Side-chain swaps in an antibody Fv modelled against a GFA family protein

The target, a GFA family protein from Alphaproteobacteria, possibly a single domain of it: MPKGSCLCGAVRFTIDAEIAEATACHCSQCRKQTGHFLVDCEVPRKALSVTGDVTWFRSSRKVRRGFCATCGSVLFWDPVIDTDWTAVAMGAIDAPTGARLTRHIYTSQKGDYYRIPEDEEQEAFPPC

The starting antibody Fv: VH: QVQLVQSGAEVKKPGASVKVSCKASGYILTDYYMSWVRQAPGQGLEWMGVIFDEGNTKYAQKLQGRVTMTTDTSTSTAYMELRSLRSDDTAVYYCARKGHRRMDVWGQGTTVTVSS VL: DIQMTQSPSSLSASVGDRVTITCRASEDIYSSLSWYQQKPGKAPKLLIYAASDLQTGVPSRFSGSGSGTDFTLTISSLQPEDFATYYCQQYRKGITFGQGTKLEIK

Structure prediction before any mutation:
């Protein structure tokens, strides 16, 4: 069962589900919030158990973003619609995760200072 | 009471264009994406494309160049226009509200018949 | 394009039967799969998304399973209203439907 936390440990979580795939989101919001791009995995909301206080930023009509106000760790990408699932930042999950980064989305908004491996799947926009 | 109501049936000649409307009610149109799916008589479902945030679109490769999808937020209406019609474009055309992982609400369908 | 192959193309079953329909993807789609039901003259109705998640309002006799390339829709006890055509649909890369499985009264 995957577990994780923010950097300072004030927020902790467990995931009662297997995770197999992670996705990199290159949209401008993900880049500004993280300082690069956000890599996350999607999990059933009911599988995620969180302790500690998560601070939320409503970044758009469709999305709120969870982070630790004490240490700044980015933790969650949370849909405002279709709320039976949520997304967890891969960097906050303790190894072993069982997951691989397999996909890059919103590459139309990718930063200009890095490359994406040619053998990894890319989508210019969100998954359909 | 989320609902998608489509414009009426159309009969067109080859080479013409058709524009199908899909009026949304019971939710804010821009909170979701809109997908279009068609079904030729006796055939399966064929995805045509989707319109995303800020009017961005992704179309099925076989329709690229012939299809345009738009929205009008002031009337809560989505549109699909198919140009240079051929007889094999005869189908029922559906709009479907798309969230991140599913198409949960569908319009009633619009029959488009293309015949000479 | 990711091709989705359903099996069988059609089947006959009786009320009360346990029915399974399979769907195979031409490449790994992880859990990015939905199931739809369509009755003649009607729009498709979403049953299952994310391979196994039941859409609100869909009876619990419907269930989905699988990941990767092989997926199954199961109806645990077939009801008269379940005779329809069933489609799987991947949303990993673009959107592709299976060719459909027609479920008929035996």
């Amino acid at each position: 069962m995957p577990k994780g936390s923010c950097l300072c440990g004030a927020v902790r979580f467990t995931i009662d589900a297997e995770i197999a795939e992670a996705t990199a989101c290159h949209c401008s919001q993900c880049r500004k919030q993280t300082g690069h791009f956000l890599v996350d995995c999607e999990v059933p909301r009911k599988a995620l158990s969180v302790t500690g206080d998560v601070t939320w930023f409503r970044s758009s009509r469709k999305v709120r973003r969870g982070f630790c106000a004490t240490c700044g760790s980015v933790l969650f990408w949370d849909p405002v619609i279709d709320t039976d699932w949520t997304a967890v930042a891969m960097g906050a999950i303790d190894a072993p995760t069982g997951a691989r980064l397999t996909r890059h989305i919103y590459t139309s908004q990718k930063g200009d200072y890095y490359r994406i491996p040619e053998d990894e799947e890319q989508e210019a926009f969100p998954p359909c | 009471q989320v609902q998608l109501v489509q414009s009426g049936a159309e009969v067109k000649k080859p080479g013409a264009s058709v524009k199908v409307s899909c009026k949304a009610s019971g939710y804010i149109l821009t909170d979701y994406y809109m997908s279009w799916v068609r079904q030729a008589p006796g055939q399966g479902l064929e995805w045509m494309g989707v319109i995303f945030d800020e009017g961005n679109t992704k179309y099925a490769q076989k329709l690229q160049g012939r299809v345009t999808m738009t929205t009008d937020t002031s009337t809560s209406t989505a549109y699909m226009e198919l140009r240079s019609l051929r007889s094999d474009d005869t189908a029922v055309y559906y709009c479907a509200r798309k969230g991140h992982r599913r198409m949960d609400v569908w319009g009633q369908g619009t029959t488009v018949t293309v015949s000479s | 394009d990711i091709q989705m192959t359903q099996s069988p193309s059609s089947l006959s079953a009786s009320v009360g039967d346990r029915v399974t329909i399979t769907c195979r993807a031409s490449e790994d789609i992880y859990s990015s799969l939905s199931w739809y039901q369509q009755k003649p003259g009607k729009a498709p109705k979403l049953l299952i998304y994310a391979a196994s998640d039941l859409q609100t309002g869909v009876p619990s006799r419907f269930s989905g399973s699988g990941s990767g390339t092989d997926f199954t829709l199961t109806i645990s006890s077939l009801q008269p209203e379940d005779f329809a055509t069933y489609y799987c649909q991947q949303y990993r890369k673009g959107i592709t439907f299976g060719q459909g499985t027609k479920l008929e009264i035996k």

Residues were numbered sequentially along each chain; antibody residues carry VH or VL, and all others belong to the target. The site included a basic loop (Arg61, Lys62), an acidic loop (Asp82, Asp84) near Ile81 and Trp85, the glutamates Glu21, Glu42, Glu121 and Glu123, and a largely nonpolar tail from Phe125 to Cys128. All structures, and all verdicts on whether binding rose, fell or held, came from computation rather than measurement. Each mutant was built on and compared with the best design so far, the incumbent.

The first swap was VH p.Phe52Ala in CDR-H2, where the ring had rested against Phe125 and Pro126. Predicted binding stayed level, and the starting design remained the incumbent. Alanine still touched Phe125 but not Pro126, while VH His100 picked up Trp77. The large ring appeared dispensable.

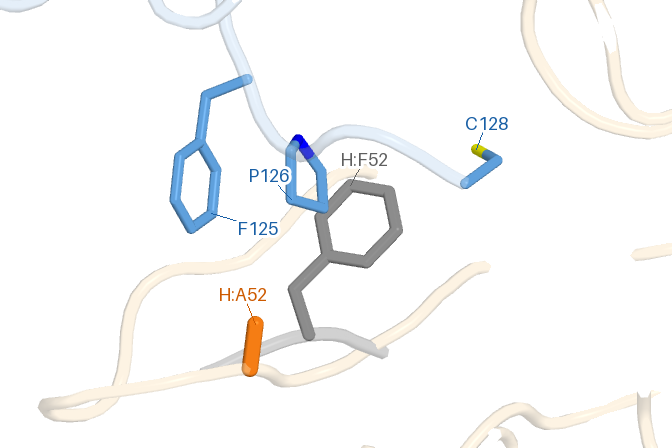
VH p.Phe52Ala beside Phe125, Pro126 and Cys128, with the old side chain gray, the new one orange and target residues blue. Each close-up shows one of several predicted models, with close polar atoms joined by dashes; the text follows the consensus of the predictions, so the two can differ.

The next mutant combined VH p.Tyr32Asp in CDR-H1 with VL p.Arg92Gln in CDR-L3. The tyrosine had lain against Ile81. The arginine had formed salt bridges with Glu21 and Glu121 and, despite their shared charge, leaned on Arg103, with a backbone hydrogen bond between them. In the model, this looked like a large step backward, and it was discarded. No reliable pose emerged, so new contacts could not be read. Putting a charge beside isoleucine and removing one from the glutamates could both have hurt, but their effects were not separated.

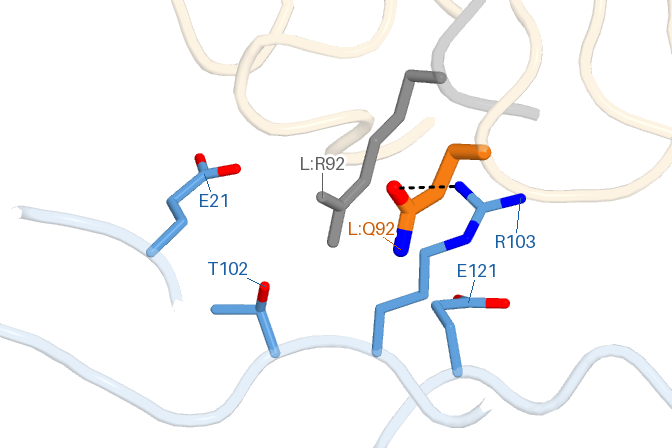
VL p.Arg92Gln with Glu21, Thr102, Arg103 and Glu121.

VH p.Asn56Tyr replaced a CDR-H2 asparagine that had touched Phe125. The swap was predicted to benefit binding, and this mutant became the incumbent. Tyrosine met the same partner, probably offering the phenyl ring more nonpolar surface than a small amide could.

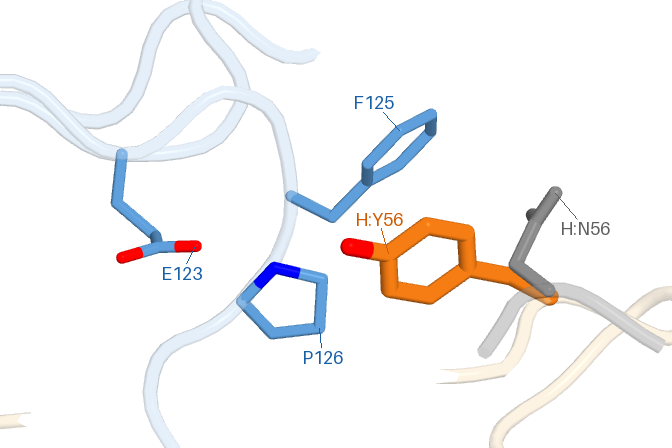
VH p.Asn56Tyr with Glu123, Phe125 and Pro126.

VH p.Tyr56Phe then removed the hydroxyl from that ring resting on Phe125. The mutant was expected to be just as able to bind, so tyrosine stayed. Phenylalanine kept the contact, suggesting that the hydroxyl contributed little.

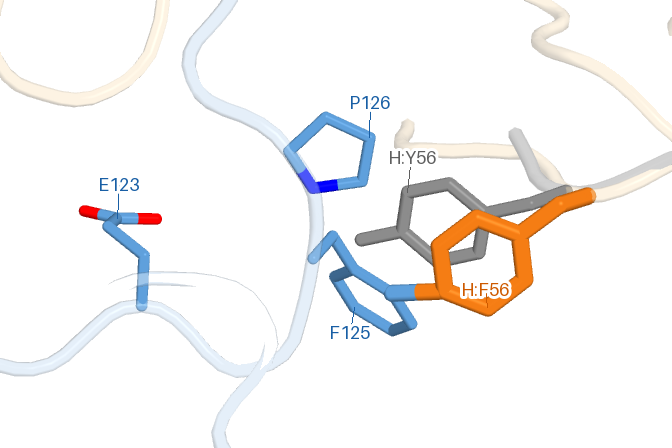
VH p.Tyr56Phe with Glu123, Phe125 and Pro126.

VH p.Phe52Leu revisited a ring that, in the incumbent, sat against Pro126 and Cys128. When it was introduced, modelled binding was essentially unchanged, and the swap was not kept. Leucine only grazed Phe125 and Pro126, and VH Asp104 no longer lay close to the like-charged Asp82. As with alanine, close packing from this position seemed optional.

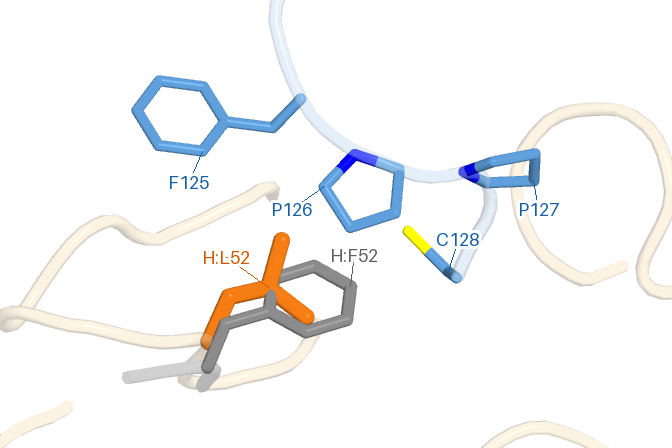
VH p.Phe52Leu with Phe125, Pro126, Pro127 and Cys128.

VH p.Leu29Phe in CDR-H1 was paired with VL p.Ile95Val in CDR-L3. The leucine had made no lasting target contact, and the isoleucine had touched Cys128. Predicted binding rose, and both swaps entered the incumbent. VH Phe29 also stayed off the target, and VL Val95 still met Cys128. Elsewhere, VH Lys98 gained a hydrogen bond to the Pro127 backbone, while VH Tyr33 left Lys62. A subtle reseating of the loops against the tail may have helped, but neither swap could be credited alone.

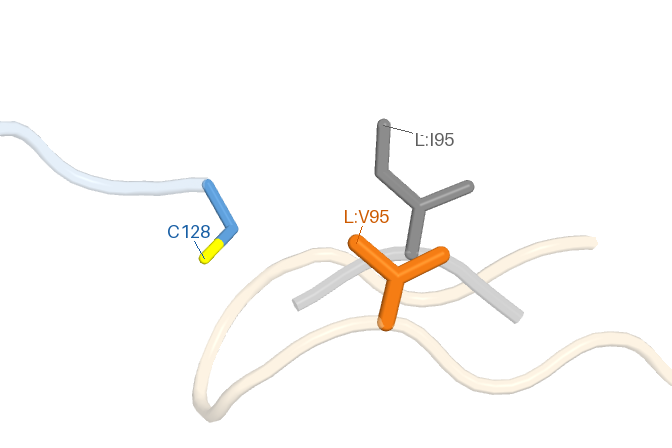
VL p.Ile95Val beside Cys128.

VH p.Arg102Lys altered a CDR-H3 arginine that had formed salt bridges with Asp82 and Asp84. Computationally, it looked like a wash, and arginine was retained. Lysine merely brushed Asp82. Since losing the bridges had no evident cost, a positive charge near the acidic loop may have been enough.

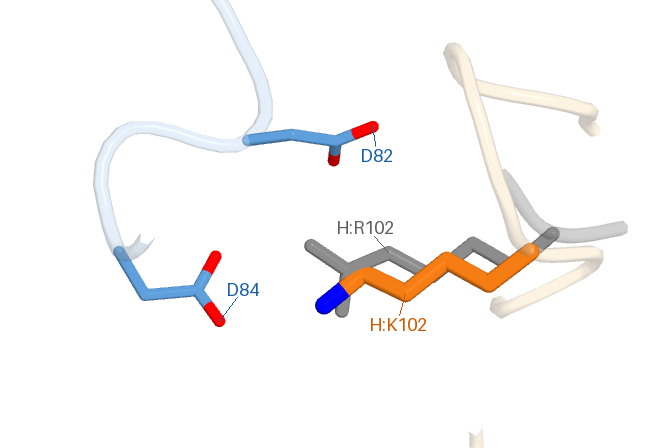
VH p.Arg102Lys with Asp82 and Asp84.

VH p.Tyr33Phe took the hydroxyl from a CDR-H1 tyrosine then lying on Pro126. It was predicted to be neutral for binding, and the incumbent stood. Phenylalanine made only glancing contact with Lys62, so neither the hydroxyl nor the proline contact seemed essential.

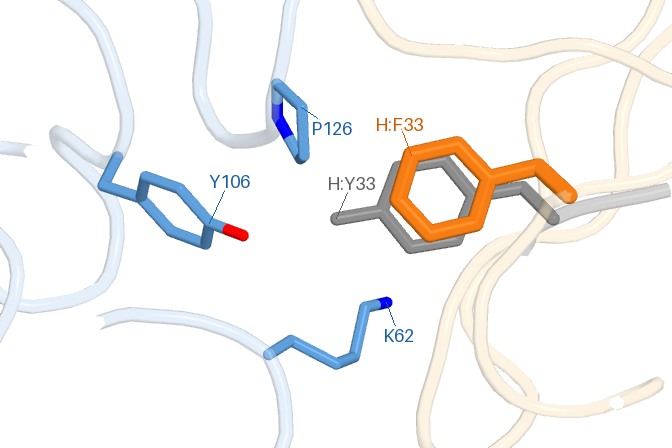
VH p.Tyr33Phe with Lys62, Tyr106 and Pro126.

VH p.Tyr33Thr removed the same ring from Pro126 altogether. This mutant was expected to bind about as well as the incumbent and was not adopted. Threonine had no persistent target contact; VH Val50 reached Cys128, and VH Lys98 lost its hydrogen bond to Pro127. Position 33 apparently contributed little, or these shifts offset one another.

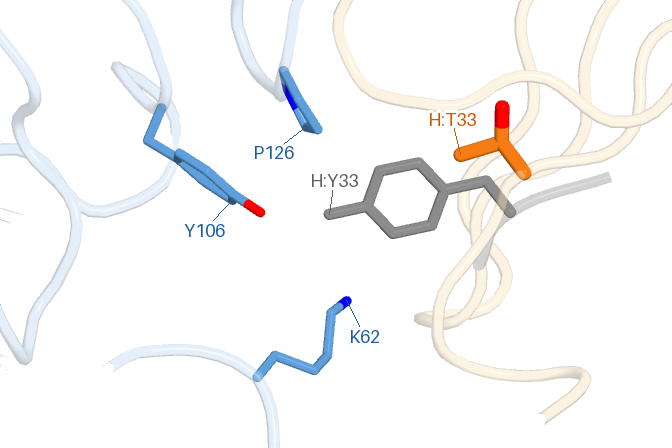
VH p.Tyr33Thr with Lys62, Tyr106 and Pro126.

VH p.Tyr56Leu exchanged the ring on Phe125 for a branched aliphatic side chain. With this swap, modelled binding improved, giving a new incumbent. Leucine nestled against Tyr106 and Pro126 as well as Phe125. VH Lys58 also reached Phe125, VH Tyr33 returned to Lys62, and VL Arg92 traded a hydrogen bond to Thr102 for a backbone one to Arg103. The position probably favored nonpolar bulk, with leucine fitting among the target's rings better than a flat aromatic did.

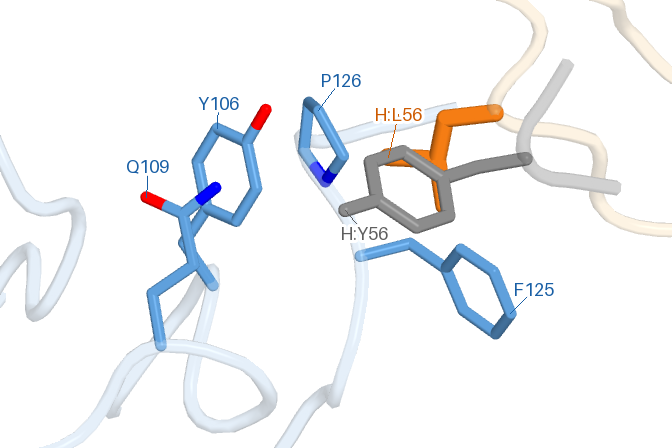
VH p.Tyr56Leu with Tyr106, Gln109, Phe125 and Pro126.

VL p.Arg92Tyr replaced the arginine that paired with Glu21 and Glu121 and lay along Arg103. Predicted binding dropped, and the swap was rejected. Tyrosine kept the packing and backbone hydrogen bond with Arg103 and touched Glu121, but could form no salt bridge. VL Lys93 paired with Glu121 instead, VL Val95 touched Cys128, and VH Arg101 shifted its packing from Trp85 to Glu42. These adjustments apparently could not replace the charge at position 92, a reading consistent with the earlier mutant containing glutamine there.

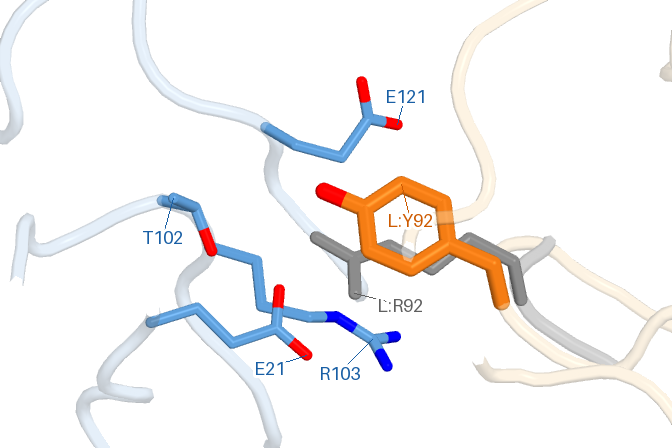
VL p.Arg92Tyr with Glu21, Thr102, Arg103 and Glu121.

VH p.Arg102Tyr put an uncharged ring in place of the arginine bridging Asp82 and Asp84. In the model it looked like a step backward, so arginine stayed. Tyrosine scarcely reached Asp82. VH His100 gained a hydrogen bond to the Lys62 backbone and VL Val95 touched Cys128, while VL Lys93 left Glu121. Lysine had made equally faint contact without a penalty, which pointed to lost positive charge as the likely cause.

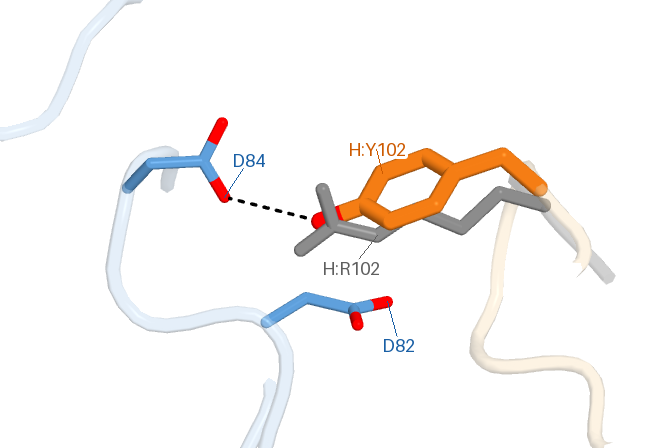
VH p.Arg102Tyr with Asp82 and Asp84.

VH p.Leu56Asn was combined with VL p.Asp53Asn in CDR-L2. The leucine had sat among Tyr106, Phe125 and Pro126, and the aspartate near the like-charged Asp84. The pair was predicted to be detrimental to binding and was dropped. VH Asn56 kept only Phe125, VH Lys58 lost its contact with that ring, and VL Asn53 had no stable partner. The earlier results at position 56 made lost nonpolar packing the likelier cause, although any benefit from relieving the repulsion remained unknown.

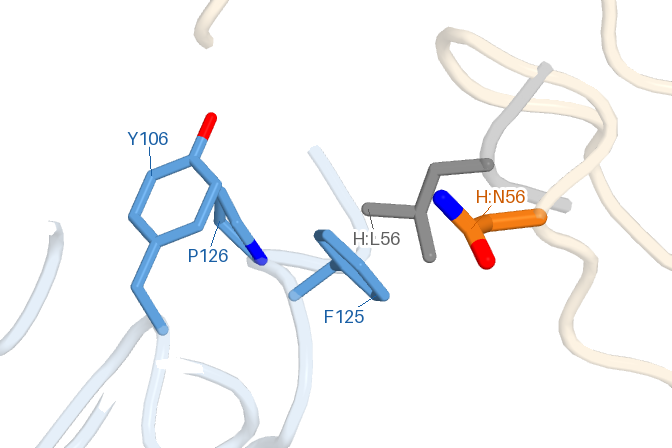
VH p.Leu56Asn with Tyr106, Phe125 and Pro126.

VL p.Tyr30Gly deleted a CDR-L1 side chain that had rested on Glu21. The mutant was expected to be just as able to bind, and the incumbent was kept. Glycine made no sustained contact, suggesting that a ring against this glutamate had added little.

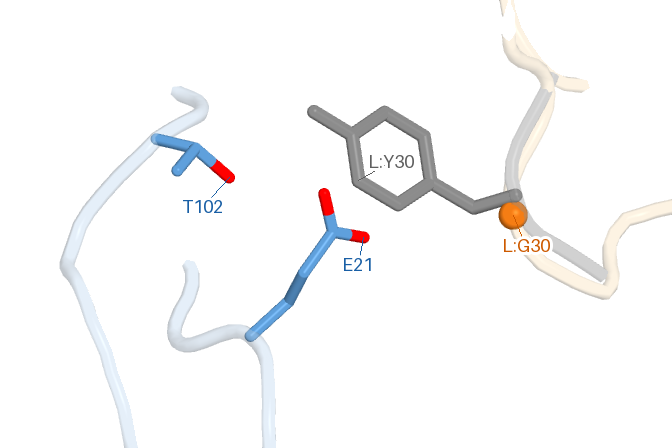
VL p.Tyr30Gly with Glu21 and Thr102.

The best design overall carried VH p.Leu29Phe, VH p.Asn56Leu and VL p.Ile95Val. It had a confidently modelled interface and was predicted to bind far better than the start.

Its sequence: VH: QVQLVQSGAEVKKPGASVKVSCKASGYIFTDYYMSWVRQAPGQGLEWMGVIFDEGLTKYAQKLQGRVTMTTDTSTSTAYMELRSLRSDDTAVYYCARKGHRRMDVWGQGTTVTVSS VL: DIQMTQSPSSLSASVGDRVTITCRASEDIYSSLSWYQQKPGKAPKLLIYAASDLQTGVPSRFSGSGSGTDFTLTISSLQPEDFATYYCQQYRKGVTFGQGTKLEIK

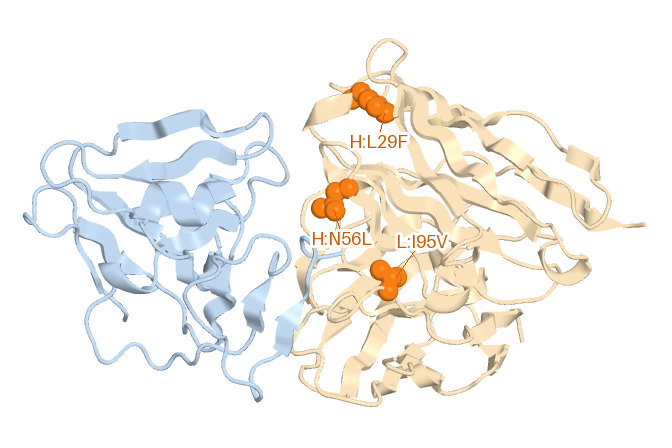
The whole final complex, with the target pale blue, the binder pale orange and side chains that differ from the start as orange spheres.

The predictions favored a nonpolar side chain at VH 56, best of all leucine, fitted against Tyr106, Phe125 and Pro126. They also favored positive charge facing the acidic patches: arginine at VL 92 for Glu21 and Glu121, and arginine or lysine at VH 102 for Asp82 and Asp84. VH Phe29 and VL Val95 were supported only as a pair, while VH 33, VH 52 and VL 30 tolerated much smaller residues when changed singly.

Other modelled contacts persisted but were never tested alone. VH Asp31 and VH Asp53 paired with Arg61 and Lys62, and VH Lys58 and VH Arg101 with Glu123 and Glu42. VH Tyr32 and VH His100 covered Ile81, and VH Lys98 held the tail. The changes the predictions argued against were a small polar residue at VH 56, loss of the positive charge at VL 92 or VH 102, and especially aspartate at VH 32 combined with glutamine at VL 92.